Researcher: The target is an ArsR-type helix-turn-helix protein from Ktedonospora formicarum, possibly just one domain of it. Its sequence: MDRAARQLKALADPVRLHLLQILAQVHGTLCVSEVVKRCTLTQPTISWHLRILREVGLVGVTKQGRYAYYHVKAETLAQVRHQLLLLEQETQRVLENPS

The starting design, a three-helix minibinder: MSEEDADFFVADVIQYFSNKYSDEEIEEALKAAIEEAEEELADLVEAFLENPSEEAYVRLFERAKEIIDKYIKKRKKS

Predicted starting complex, target first:
């Protein structure tokens, strides 16, 4: 629950959702300068939000030389989705057995 | 966590200047800034590491941009 709450907090930001969309739409990884070309945000703002996403495991980073390349971690997104699914299923089970 | 944040910051600065200067020029300028005791930069790094925030990172990054650009231009004029 604590891990899921931190991940949900990280997702609850329109900038971070936009960054995840940018990363998810490419095959492979992007460095920050490539992300800058795909949106209107400044580099330090992008880097700060990528740090938040990295800390909770929503993005992974690979270093090549002195550059950091980012990608979305689909397995982490699946973990968040699964927690929401469990909540939905418990709600439906209770609604189906009202007594 | 502070060591990882420092590595992240250095990579971020190198990537920003990569279209303008070589990696070696950027690294030398960053080392020169640190070695010449730019007190403002050191204070901003410390502030970010003690209490990370978007505002603190943006201040650190923008000041580092100014210092590095100055050192590289100074070296090219000689």
């Amino acid at each position: 629950m604590d891990r899921a709450a931190r991940q949900l907090k990280a997702l609850a930001d329109p900038v971070r959702l936009h960054l995840l969309q940018i990363l998810a739409q490419v095959h492979g990884t992007l460095c920050v300068s490539e992300v800058v070309k795909r949106c209107t945000l400044t580099q330090p703002t992008i880097s700060w939000h990528l740090r938040i996403l990295r800390e909770v495991g929503l993005v992974g980073v690979t270093k090549q030389g002195r550059y950091a390349y980012y990608h979305v971690k689909a397995e982490t997104l699946a973990q968040v989705r699964h927690q929401l699914l469990l909540l939905e299923q418990e709600t439906q089970r209770v609604l189906e057995n009202p007594s | 966590m502070s060591e990882e944040d420092a590595d992240f910051f250095v990579a971020d600065v190198i990537q920003y200047f990569s279209n303008k200067y070589s990696d070696e020029e950027i690294e030398e300028a960053l080392k020169a800034a640190i070695e010449e005791a730019e007190e403002e930069l050191a204070d901003l790094v410390e502030a970010f590491l003690e209490n990370p925030s978007e505002e603190a990172y943006v201040r650190l990054f923008e000041r580092a941009k100014e210092i590095i650009d100055k050192y590289i231009k100074k070296r090219k004029k000689s």

Where is the site?

Modeller: It spans a helical face, including target Q43, S47, W48 and R51, and neighbouring strands and a loop bearing K63, R66 and Y67. Every structure and change in binding here is computed, not measured.

Researcher: Which way do binder edits A to D at position 11 and E to Y at position 54 shift affinity?

Modeller: Sharply downward, by prediction. In helix 1, A11 only grazes target R66, whereas D11 forms salt bridges with it and K63. In helix 3, Y54 keeps the glutamate's contact with target W48 and adds a hydrogen bond to T45. These apparent gains don't explain the loss.

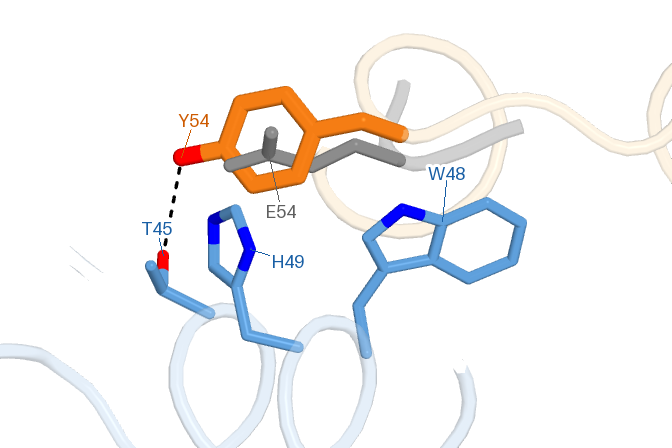
E to Y at position 54 beside target T45, W48 and H49, with the old side chain gray, the new orange and target residues blue. Each close-up shows one of several predicted models, with close polar atoms joined by dashes; only those that persist from model to model count as bonds in the text.

Researcher: How do F to G at position 48 and E to I at position 54 change affinity?

Modeller: They probably lower it greatly. Binder F48, in helix 2, rests against target W48, and glycine gives up that contact. I54 still touches W48 and adds T45. Losing the aromatic pairing is a plausible cause, but neither edit is isolated.

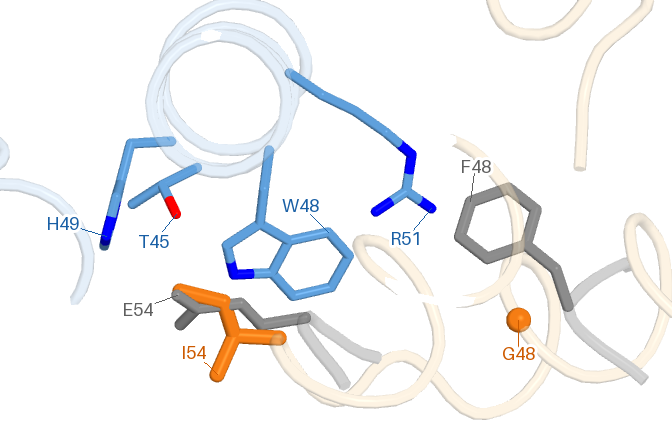
E to I at position 54 and F to G at position 48, near target T45, W48 and R51.

Researcher: Stronger, weaker or unchanged: F to R at position 8 with S to G at position 53?

Modeller: Much weaker, as modelled. F8 lies against target S47; arginine hydrogen-bonds to target Y70 but brings positive charge near target R54. Loop position 53 only brushes target W48 either way. Repulsion may be responsible, though glycine could also loosen the loop.

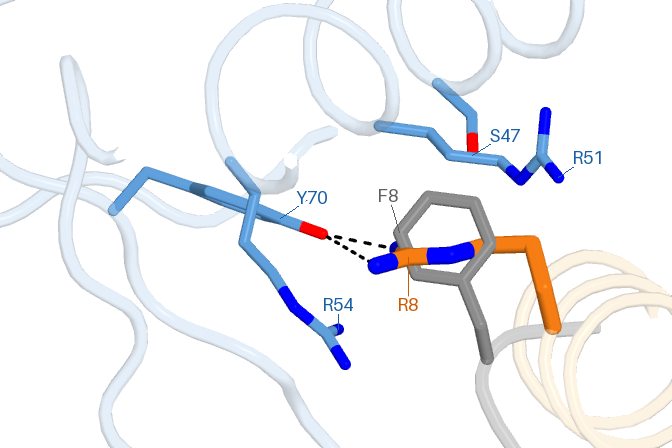
F to R at position 8, among target S47, R51, R54 and Y70.

Researcher: Does D to H at position 12 improve affinity?

Modeller: No, predicted affinity drops. D12, in helix 1, hydrogen-bonds to target Q43 and S47. Histidine keeps the S47 bond and a backbone bond to Q43, and reaches V32 and Y70, while binder Y57 leaves target P44. A small acid may simply fit better.

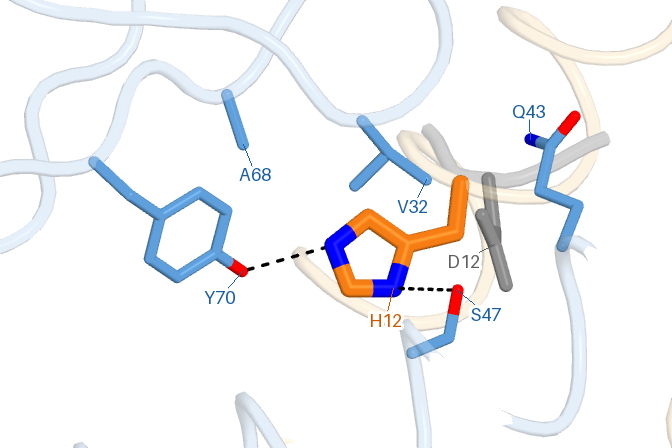
D to H at position 12, among target V32, Q43, S47 and Y70.

Researcher: Would you expect I to G at position 14 to help engagement?

Modeller: Yes, it should help, and this variant becomes the running best. I14 presses against target R66, which glycine hardly reaches. Meanwhile binder A11, F8 and D5 gain contacts with target R66, K63 and R54, respectively. Removing bulk may let helix 1 settle better, despite glycine's usual cost in helices.

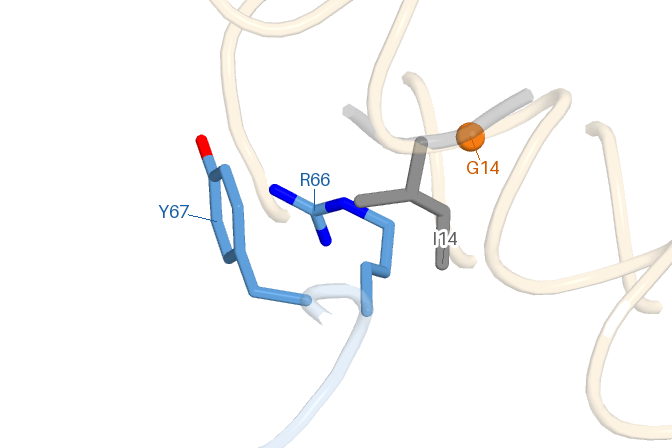
I to G at position 14, beside target R66 and Y67.

Researcher: I only want variants that improve binding. Does Q to S at position 15 with S to K at position 18 qualify?

Modeller: It does; predicted binding rises, and both edits join G14 in the running best. Serine at 15 keeps the contact with target Y67 but drops C31. At loop position 18, lysine trades a hydrogen bond to Y67 for packing against it, a hydrogen bond to target Y69 and a salt bridge with target E34. Lysine's reach and charge seem apt, but the edits share the credit.

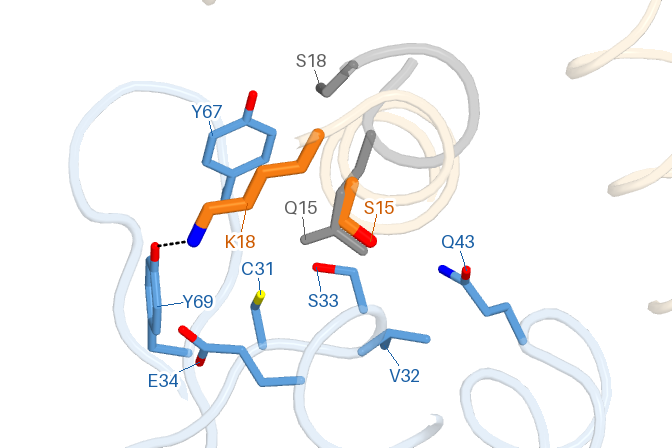
Q to S at position 15 and S to K at position 18, near target C31, E34, Y67 and Y69.

Researcher: Which way does L to Y at position 30 move affinity?

Modeller: Downward; it likely drops. L30, in helix 2, sits against target R66, while tyrosine finds no lasting contact. The ring may fit poorly beside arginine's aliphatic stem.

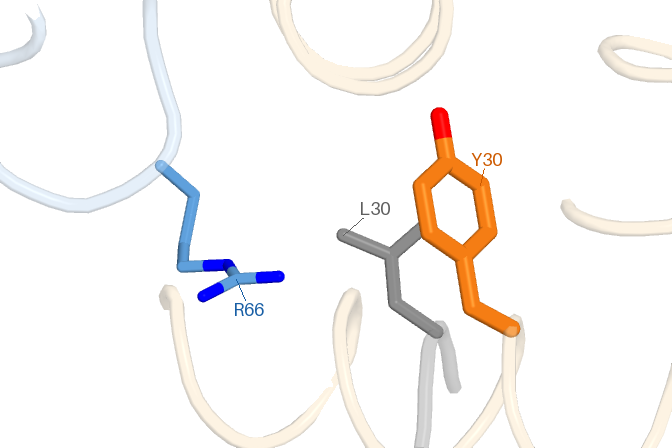
L to Y at position 30, beside target R66.

Researcher: What do I to L at position 26 and L to E at position 30 do to affinity?

Modeller: They probably lower it. Position 26 keeps its contact with target R66 and adds Y67, while E30 replaces packing with a salt bridge to R66. Both replacements of L30 accompany losses, suggesting leucine fits best, though L26 could contribute here.

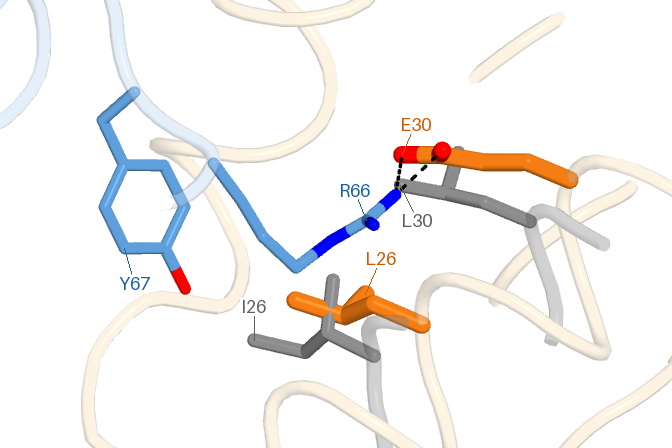
I to L at position 26 and L to E at position 30, beside target R66 and Y67.

Researcher: Is K to A at position 77 stronger, weaker or unchanged?

Modeller: About unchanged in the prediction, so it isn't kept. Neither residue steadily touches the target from this end of helix 3.

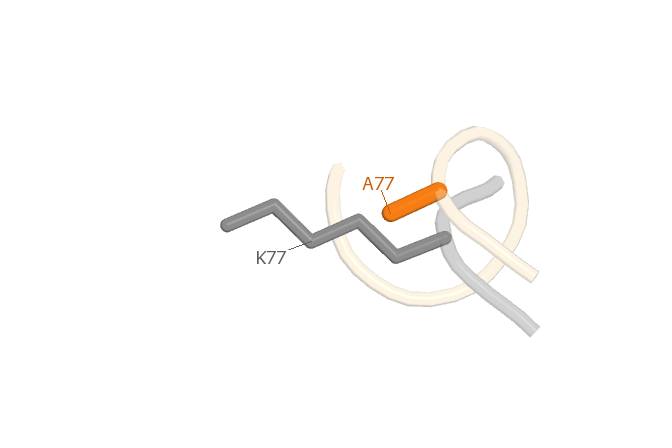
K to A at position 77, with no target residue near enough to draw.

Researcher: Is affinity improved by D to E at position 5?

Modeller: No, computed affinity holds roughly steady, and D5 stays. In helix 1, aspartate pairs with target R51 and R54, while glutamate keeps only R51; both lie near the like-charged target E55. Either acid apparently serves.

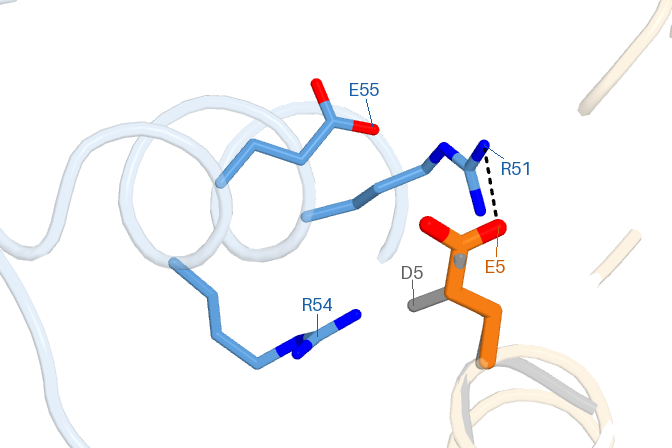
D to E at position 5, near target R51, R54 and E55.

Researcher: Should Y to H at position 71 help the binder engage?

Modeller: No, it is expected to hinder. Neither residue holds a target contact from helix 3, yet binder D5 loses its bridge to target R54 and other helix 1 contacts rearrange. The effect may be indirect, through the binder's own packing.

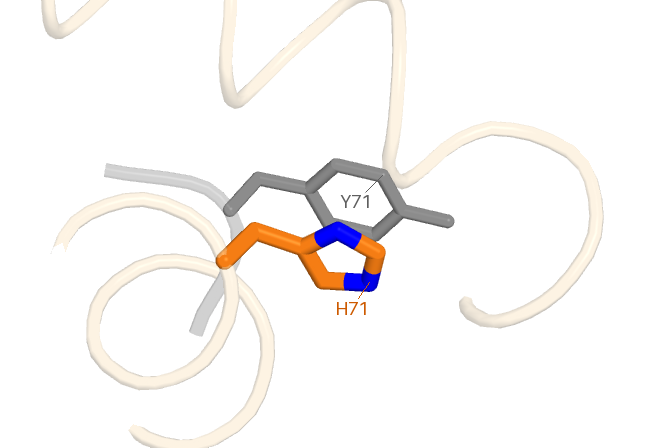
Y to H at position 71, with no target residue within drawing range.

Researcher: Does Y to E at position 16 with F to W at position 48 make the cut?

Modeller: It doesn't; predicted binding falls steeply. In helix 1, Y16 leans on target Q43, which glutamate scarcely touches. Binder F48 contacts target W48 and R51, but tryptophan keeps only W48. Either loss of packing could matter.

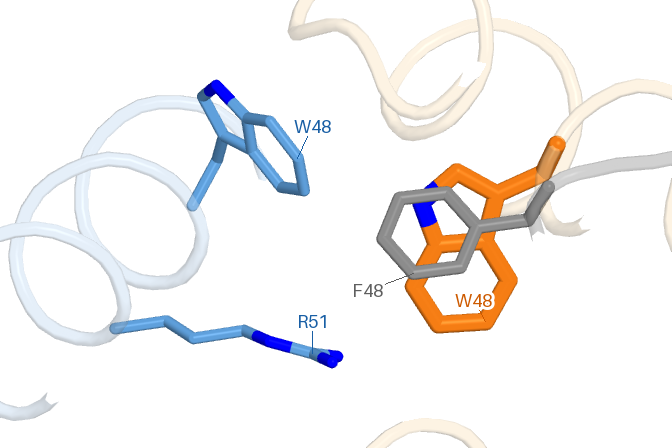
F to W at position 48, beside target W48 and R51.

Researcher: Up or down for E to N at position 54 with Y to V at position 57?

Modeller: Far down, by prediction, and the model cannot place this variant reliably, so its contacts are unknown. In the running best, binder E54 hydrogen-bonds to target T45 and touches W48; binder Y57 hydrogen-bonds to S47 and lies against W48 and R51. Shorter side chains may fail to span this surface.

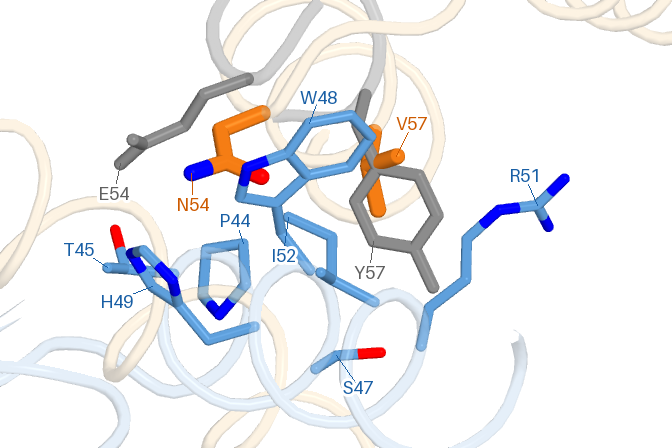
Y to V at position 57 and E to N at position 54, overlaid on the earlier pose, near target T45, S47, W48 and R51.

Researcher: How does affinity respond to D to Q at position 7 with E to L at position 27?

Modeller: It probably falls a long way. Binder D7, in helix 1, bridges to target K63, and E27, in helix 2, to target R66. Neither neutral replacement holds a contact, and the binder shifts position. Both charge pairs vanish together, so blame can't be divided.

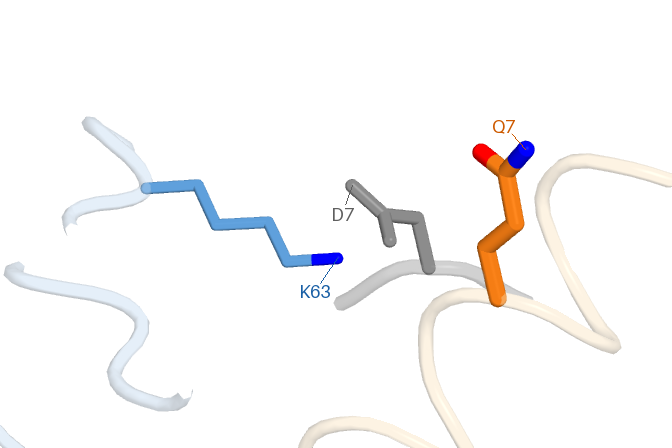
D to Q at position 7, beside target K63.

Researcher: Where does E to M at position 54 fall: stronger, weaker or unchanged?

Modeller: Weaker, as computed. Methionine keeps the contact with target W48 but loses the hydrogen bond to T45. Tyrosine also bonded to T45 in a losing variant, so the preference may be for glutamate's charge and shape together.

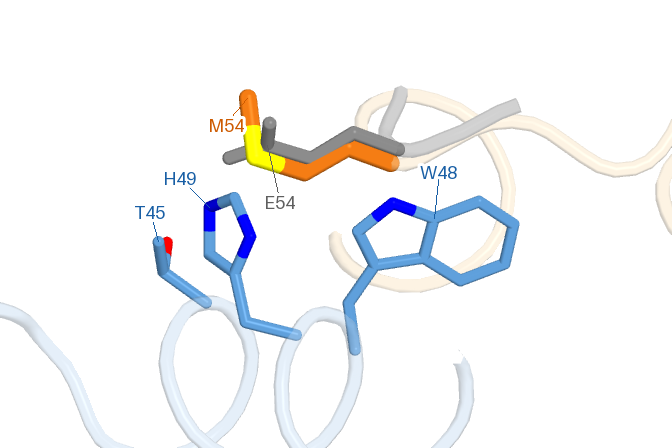
E to M at position 54, near target T45, W48 and H49.

Researcher: Does E to L at position 27 alone improve affinity?

Modeller: No, modelled affinity drops sharply. Leucine loses the salt bridge with target R66 and makes no stable contact, suggesting this charge pair anchors the binder. That could account for the earlier paired loss, leaving glutamine's effect at 7 unresolved.

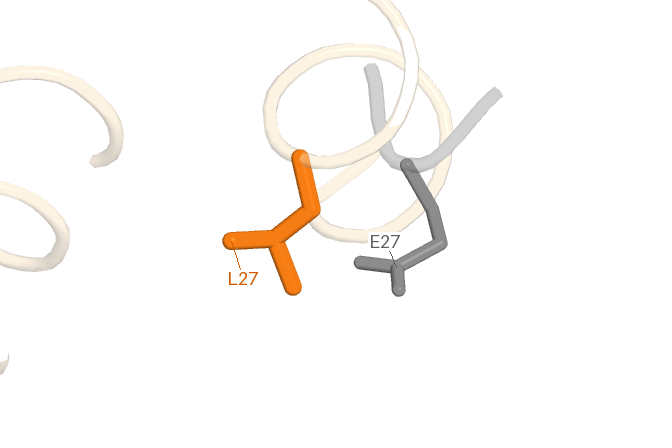
E to L at position 27, with the old binder overlaid on the new pose and no target residue close enough to draw.

Researcher: Which design is best overall?

Modeller: The one carrying G14, S15 and K18, predicted to bind better than the start, with a confidently modelled interface: MSEEDADFFVADVGSYFKNKYSDEEIEEALKAAIEEAEEELADLVEAFLENPSEEAYVRLFERAKEIIDKYIKKRKKS

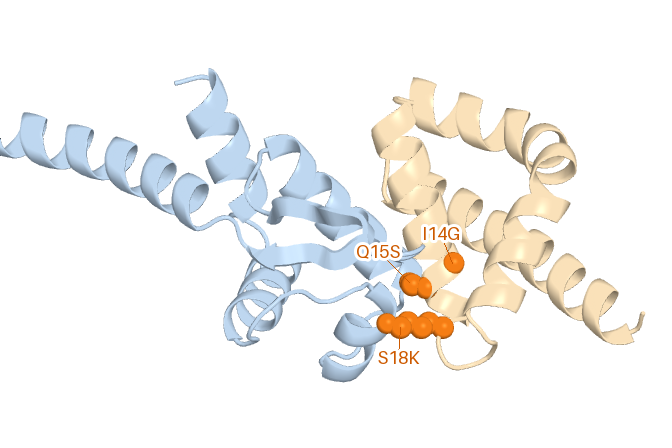
The final complex, with the target pale blue, the binder pale orange and side chains differing from the start as orange spheres.

Researcher: What does this target want from a binder?

Modeller: The predictions favor acids facing its basic residues: clearly binder E27 against R66, either acid at 5 near R51, and possibly D7 against K63. They favor binder D12 bonding to target S47, and binder E54 to target T45. With less certainty, since these changed only in pairs, they favor aromatics at binder 8, 16, 48 and 57, the last two against target W48 and R51.

Near target R66 and Y67, they favor binder L30, glycine at 14, and S15 together with K18, which reaches target E34. They suggest avoiding positive charge near target R54, leucine at binder 27 and histidine at binder 71, and they show that an added salt bridge need not mean a better design.